User: The target is a globin from Croceicoccus naphthovorans: MTTVREPTTPYEALGGADTFRRIVDRFYDLMDSEPRFAELRAMHAADLAPMREALASFLGGWAGGPRDWFEANPGRCMFSVHGEFPIDATTAGQWADAMKQAISEADMPSADLAAQLSQRLTAMARAMGAN

The starting design is a 73-residue minibinder: SREAKEFVLEVVSSELFNDFEDVLGYFLPRFSREELEEVLEELRRQIPSASPTLRERPEEAAREAERILRERQ

Where do they meet?

Expert: The binder's first helix lies along the target helix bearing Arg120, Ala123 and Ala127. The following loop sits against target Pro10, Trp62 and Arg120, and the second helix covers target Phe79. All structures and outcomes here are computed predictions, untested by experiment.

User: Binder Leu16 touches target Pro10, Leu113 and Gln116, while binder Asp19 hydrogen-bonds to target Trp62 and forms a salt bridge with Arg120. Does the Leu16Met, Asp19Leu variant hold on as well as the start?

Expert: No, it is predicted to hold on less well, and its placement is uncertain. Leucine cannot make aspartate's polar bonds, a plausible cause, though either substitution could contribute.

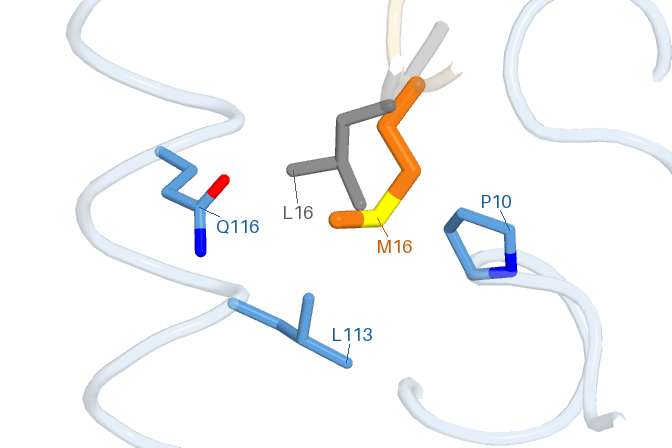
Leu16Met is shown with the old side chain gray, the new one orange, and target Pro10, Leu113 and Gln116 blue. Here and below, any dashes link polar atoms that lie close in one sampled model; the text counts only contacts that most of the models share.

User: Binder Phe17 nestles among target Pro10, Trp62, Ala63, Gln116, Leu117 and Arg120, and binder Asn18 shares a backbone hydrogen bond with that tryptophan. Gain, loss or no change from Phe17Asn with Asn18Ala?

Expert: A large predicted loss, with no reliable pose. A small, polar asparagine probably cannot fill the ring's largely hydrophobic pocket.

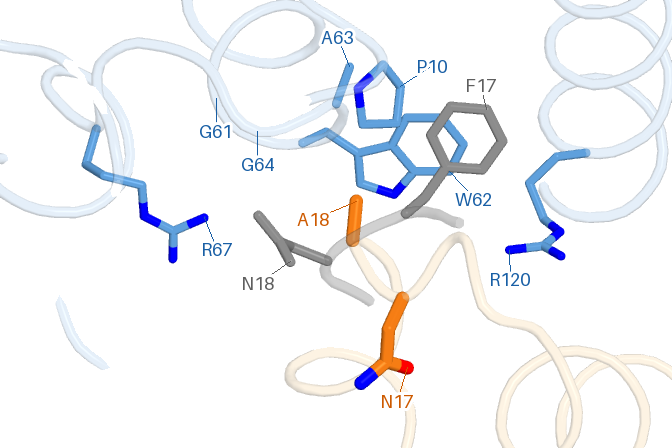
Phe17Asn and Asn18Ala appear with target Pro10, Trp62 and Arg120.

User: Binder Glu10 hydrogen-bonds to target Gln119 and pairs with Arg120, and binder Asn18 rests on target Trp62. Would you expect Glu10Met with Asn18Arg to help engagement?

Expert: Yes, it should help, and this becomes the working design. Binder Met10 lies against target Gln119, Arg120 and Ala123, while binder Arg18 keeps the backbone bond despite the like charge of target Arg67 nearby. Target Arg120 loses its contact with binder Phe7 and its hydrogen bond to Ser14. Methionine's nonpolar packing may outweigh these costs, but neither substitution can be credited alone.

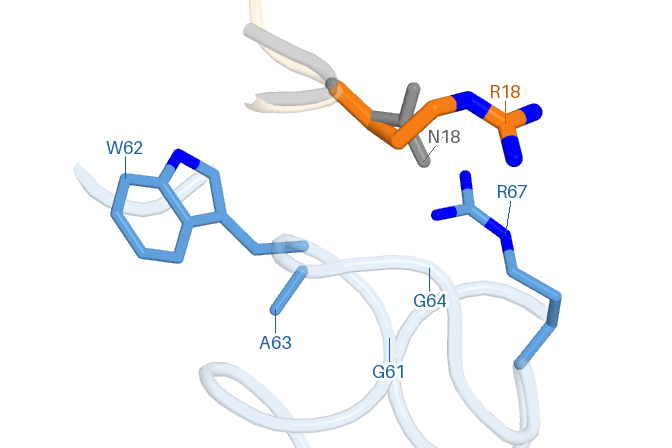
Asn18Arg appears with target Trp62 and Arg67.

User: Binder Asp19 links target Trp62 and Arg120, and binder Asp22 touches target Cys77. Does the Asp19Trp, Asp22Val variant hold on as well as the working design?

Expert: No, its predicted hold is far weaker, and no clear arrangement emerges. Losing the salt bridge and forcing in a bulky ring may both hurt.

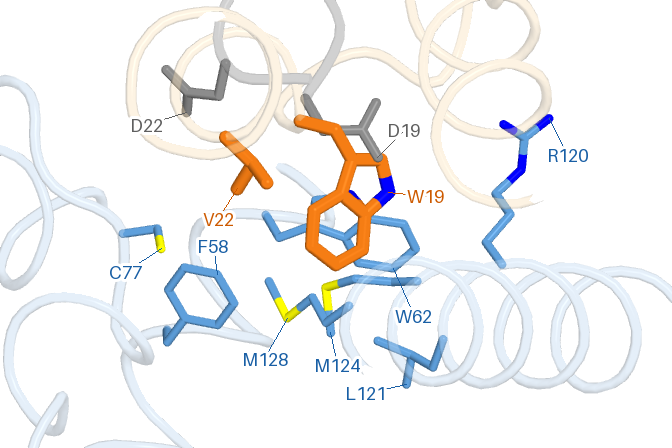
Asp19Trp and Asp22Val appear with target Trp62, Cys77 and Arg120.

User: Binder Glu3 meets target Arg126 and Ala130, and binder Val11 meets target Arg120. Gain, loss or no change from Glu3Arg with Val11Met?

Expert: A large computed loss, leaving the contacts unresolved. The new arginine may repel target Arg126, and methionine may be too long for valine's space.

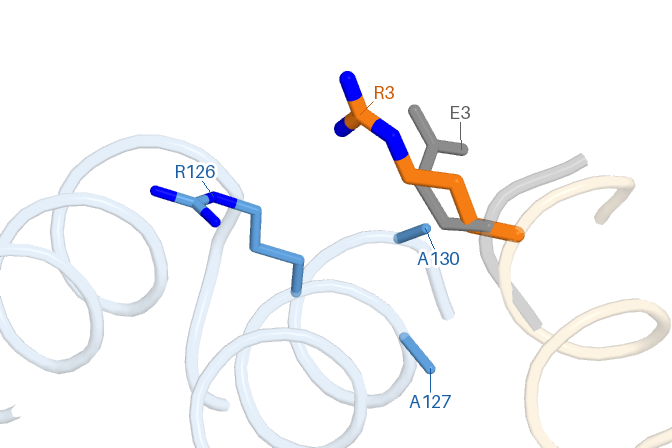
Glu3Arg appears with target Arg126, Ala127 and Ala130.

User: Binder Ser14 grazes target Arg120, and binder Arg18 lies against target Trp62. Would you expect Ser14Gly with Arg18Tyr to help?

Expert: No, it should greatly hinder engagement. The binder has no dependable placement. Glycine could loosen the loop, or tyrosine could disturb its backbone pairing with the target.

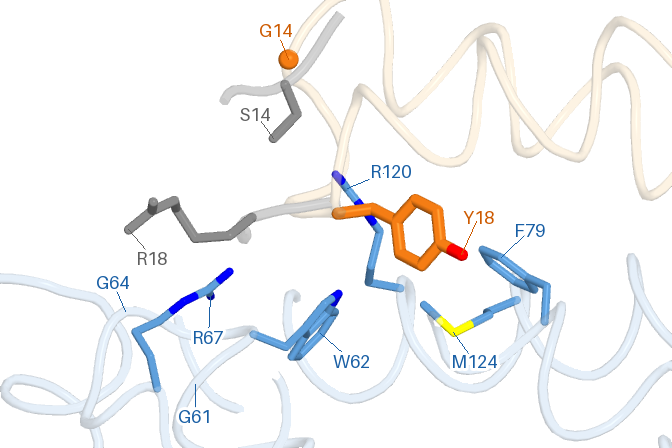
Ser14Gly and Arg18Tyr are laid onto the earlier design's pose beside target Trp62, Arg67 and Arg120.

User: Binder Phe7 covers target Ala123, Met124 and Ala127, and binder Val11 abuts target Arg120. Does the Phe7Leu, Val11Tyr variant hold on as well as before?

Expert: No, it is modelled to hold on far less well, without a settled pose. Leucine may cover the flat, alanine-rich patch poorly, while tyrosine may crowd the arginine.

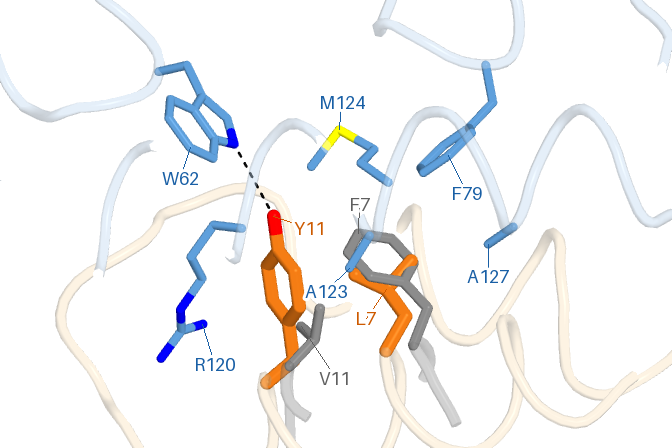
Phe7Leu and Val11Tyr appear with target Arg120, Ala123, Met124 and Ala127.

User: Binder Glu3 sits by target Arg126 and Ala130, and binder Phe17 fills the pocket beside target Trp62. Gain, loss or no change from Glu3Trp with Phe17Tyr?

Expert: A large predicted loss, and the interface becomes uncertain. The pocket may lack room or a bonding partner for tyrosine's hydroxyl, although the new tryptophan could also be responsible.

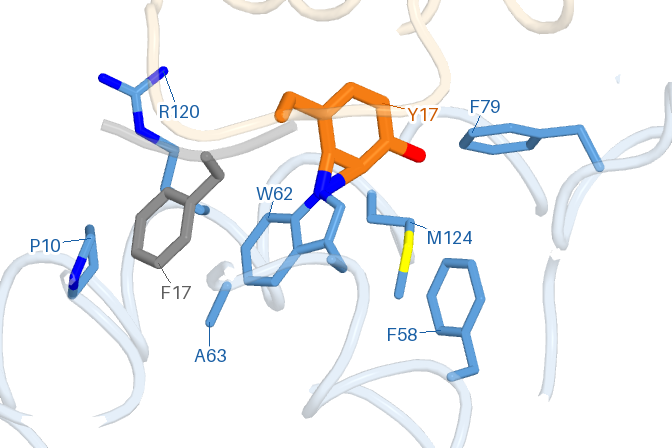
Phe17Tyr appears with target Pro10, Trp62 and Ala63.

User: Binder Met10 spans target Gln119, Arg120 and Ala123, and binder Ser14 just reaches that arginine. Would you expect Met10Thr with Ser14Trp to help?

Expert: No, it should hinder engagement severely, and no trustworthy pose remains. Threonine is shorter and less suited to helices, and tryptophan may overfill the turn.

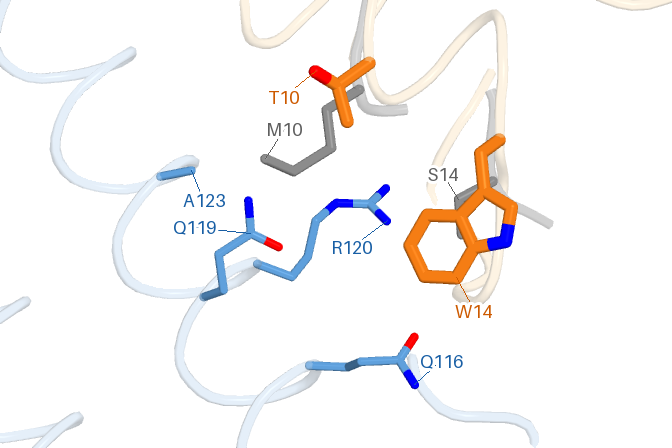
Met10Thr and Ser14Trp appear with target Gln116, Gln119, Arg120 and Ala123.

User: Binder Val23 and Tyr26 both press against target Phe79. Does the Val23Leu, Tyr26Glu variant keep its hold?

Expert: No, the predicted hold is much poorer, with the binder's position in doubt. Glutamate probably makes a poor neighbor for the target's ring, and leucine may alter the fit.

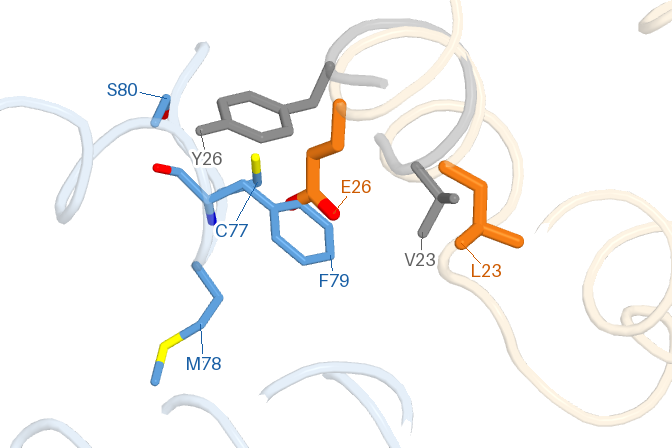
Val23Leu and Tyr26Glu are laid onto the earlier design's pose beside target Cys77 and Phe79.

User: Binder Phe17 and Arg18 both contact target Trp62. Gain, loss or no change from Phe17Tyr with Arg18Val?

Expert: A large computed loss, with no reliable contacts to inspect. Both variants carrying Phe17Tyr fare badly, which casts suspicion on the hydroxyl without isolating it.

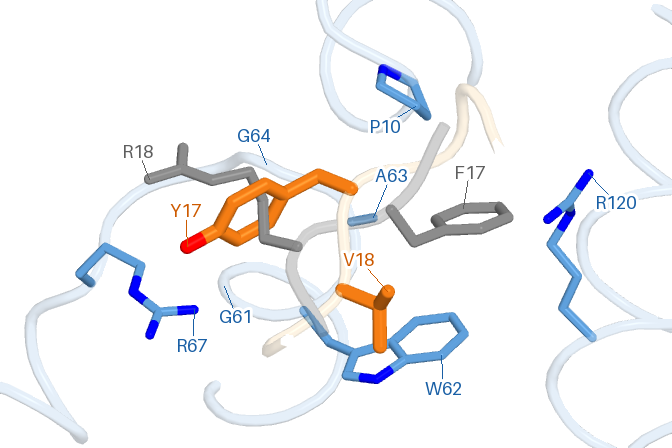
Phe17Tyr and Arg18Val appear with target Pro10, Trp62 and Arg67.

User: Binder Glu3 touches target Arg126 and Ala130, and binder Asp19 bonds to target Trp62 and Arg120. Would you expect Glu3Thr with Asp19Leu to help?

Expert: No, it should hinder engagement badly, leaving the pose undefined. This second setback involving Asp19Leu suggests that the site needs the carboxylate, beyond a side chain of similar shape.

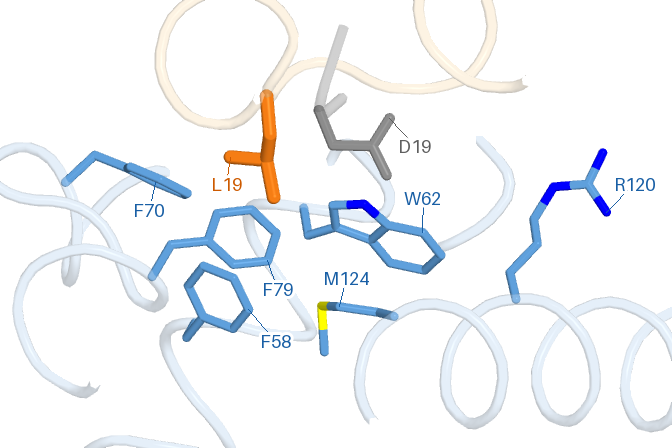
Asp19Leu appears with target Trp62, Arg120 and Met124.

User: Binder Phe7 lies over target Ala123, Met124 and Ala127, with binder Val11 against target Arg120. Does the Phe7Met, Val11Glu variant hold on as well?

Expert: No, it is expected to hold on far less well, and it cannot be placed with certainty. Flexible methionine may be a poor replacement for the ring, and putting an acid near an arginine does not guarantee a salt bridge.

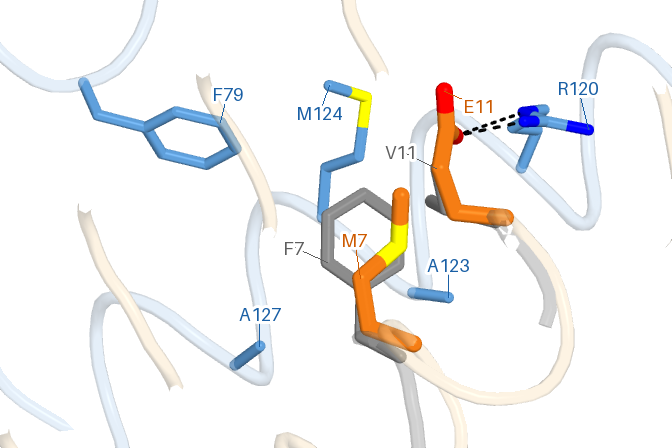
Phe7Met and Val11Glu appear with target Phe79, Arg120 and Met124.

User: Binder Met10 rests on target Gln119, Arg120 and Ala123, and binder Leu16 on target Pro10 and Gln116. Gain, loss or no change from Met10Asp with Leu16Ile?

Expert: A large predicted loss. Binder Ile16 keeps leucine's partners, but Asp10 only brushes target Gln119 and Arg120. Binder Phe7 regains target Arg120, while binder Glu3 loses target Arg126. The missing methionine packing seems the likelier cause.

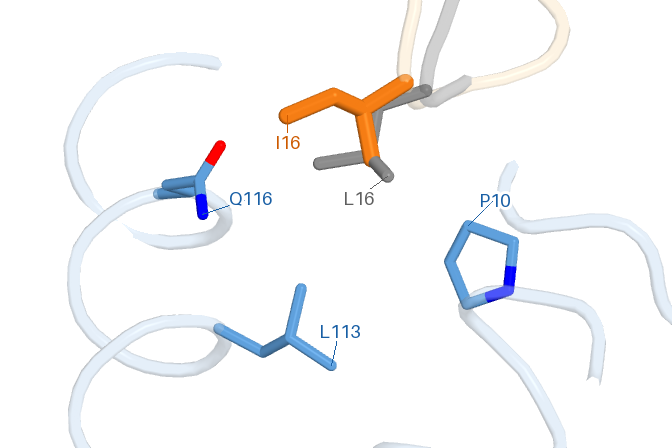
Leu16Ile appears with target Pro10, Leu113 and Gln116.

User: Binder Met10 covers that same patch, and binder Tyr26 meets target Phe79. Would you expect Met10Ser with Tyr26Phe to help?

Expert: No, it should hinder engagement. Binder Phe26 still meets target Phe79, but binder Ser10 scarcely reaches target Arg120, which binder Phe7 touches again. Once more, a short side chain at position 10 seems to leave useful surface uncovered.

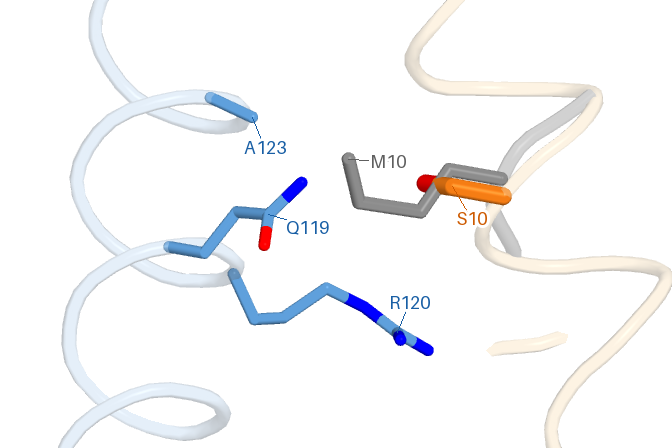
Met10Ser appears with target Gln119, Arg120 and Ala123.

User: Binder Val11 contacts target Arg120, and binder Phe27 bridges target Phe79 and Ala127. Does the Val11Ile, Phe27Val variant hold on as before?

Expert: No, its modelled hold is far weaker, with no convincing pose. Valine is probably too short to bridge that gap, though isoleucine's extra bulk may matter too.

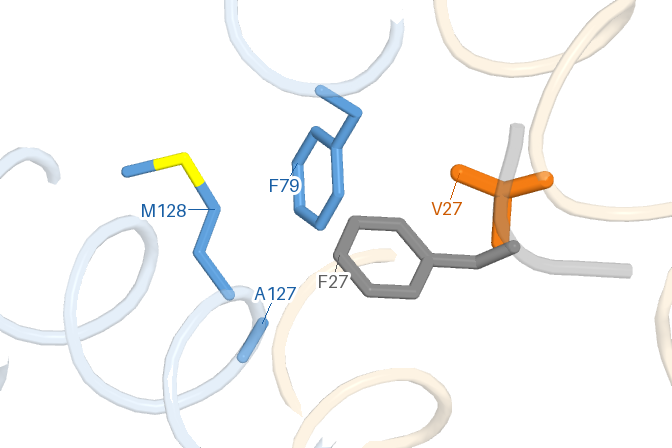
Phe27Val appears with target Phe79, Ala127 and Met128.

User: Binder Glu15, in the loop, and Glu34, in the third helix, have no lasting contact with the target. Gain, loss or no change from Glu15Gly with Glu34Ser?

Expert: A predicted gain, making this the working design. Neither new residue consistently touches the target, but binder Ser14 gains a backbone hydrogen bond to target Arg120. Glycine may let the loop turn more comfortably, though its effect cannot be separated from that of Glu34Ser.

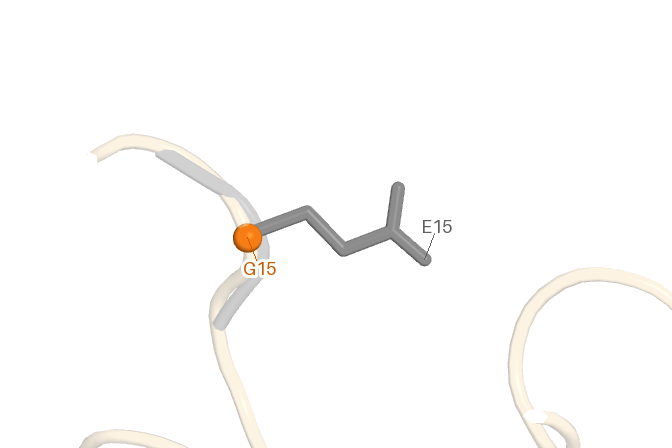
Glu15Gly appears with no target residue close enough to draw.

User: Binder Val12, in the first helix, and Arg33, in the third, also lack regular target partners. Would you expect Val12Ala with Arg33Thr to help?

Expert: No, predicted engagement seems about the same, so neither is carried forward. Both replacements stay out of the interface, which probably explains the tolerance.

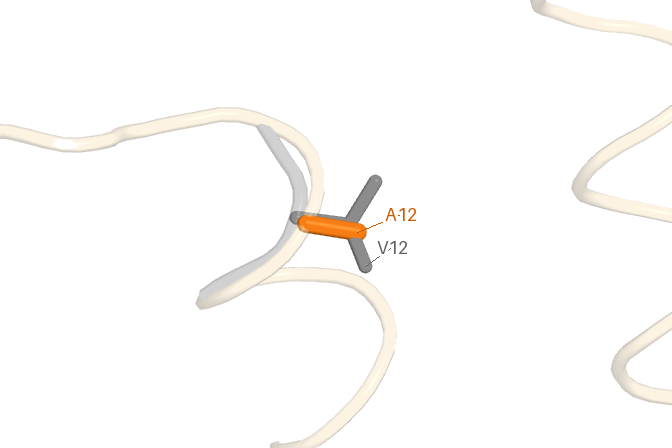
Val12Ala appears with no target residue near enough to show.

User: Binder Phe7 now touches target Phe79 as well as Ala123, Met124 and Ala127, and binder Asp19 still bonds to target Trp62 and Arg120. Does the Phe7Tyr, Asp19Glu variant hold on as well?

Expert: No, it is predicted to hold on far less well. Binder Tyr7 loses target Phe79, and binder Glu19 keeps the salt bridge but not the hydrogen bond to target Trp62. The binder's Glu3, Met10 and Val11 shed contacts while its Asp22 and Tyr26 gain some, suggesting that these small enlargements tip it toward its second helix.

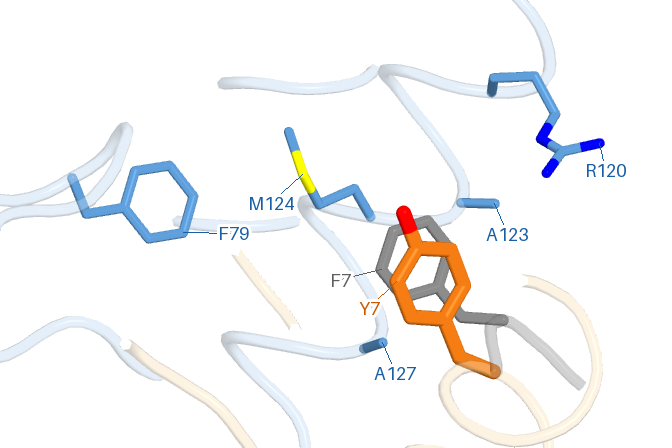
Phe7Tyr appears with target Phe79, Ala123, Met124 and Ala127.

User: Which design comes out best overall?

Expert: The one carrying Glu10Met, Glu15Gly, Asn18Arg and Glu34Ser. It is predicted to be far better than the start, with a confidently modelled interface.

Its sequence is: SREAKEFVLMVVSSGLFRDFEDVLGYFLPRFSRSELEEVLEELRRQIPSASPTLRERPEEAAREAERILRERQ

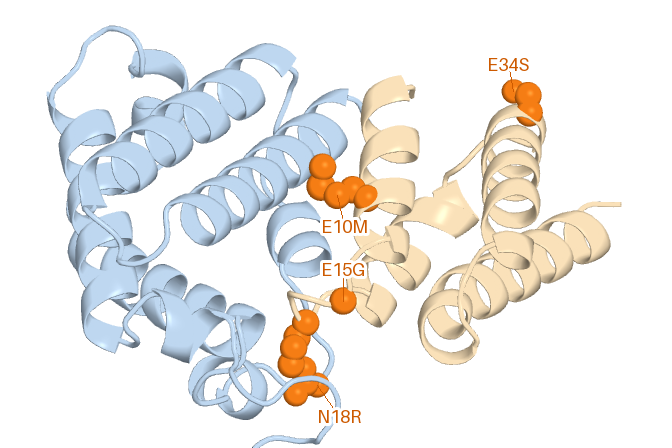
The whole final complex shows the target pale blue, the binder pale orange and side chains that differ from the start as orange spheres.

User: What does this target want from a binder?

Expert: In the binder's loop, the predictions favor Phe17 in the pocket beside target Pro10 and Trp62, a backbone hydrogen bond from position 18, and an aspartate at 19 reaching both target Trp62 and Arg120. Arginine at 18 and glycine at 15, the latter alongside serine at 34, belong to the improved variants.

On the binder's first helix, they favor Phe7 over the target's alanine-rich patch, a long nonpolar side chain such as methionine at 10, and a compact valine at 11. On the second, they favor keeping Val23 and aromatic rings at 26 and 27 around target Phe79.

They disfavor shortening binder position 10, enlarging 11, or replacing the acids at 3 and 19, and even tyrosine at 7 or 17 accompanies large losses. Because the substitutions come in pairs, each preference for a single position remains an inference.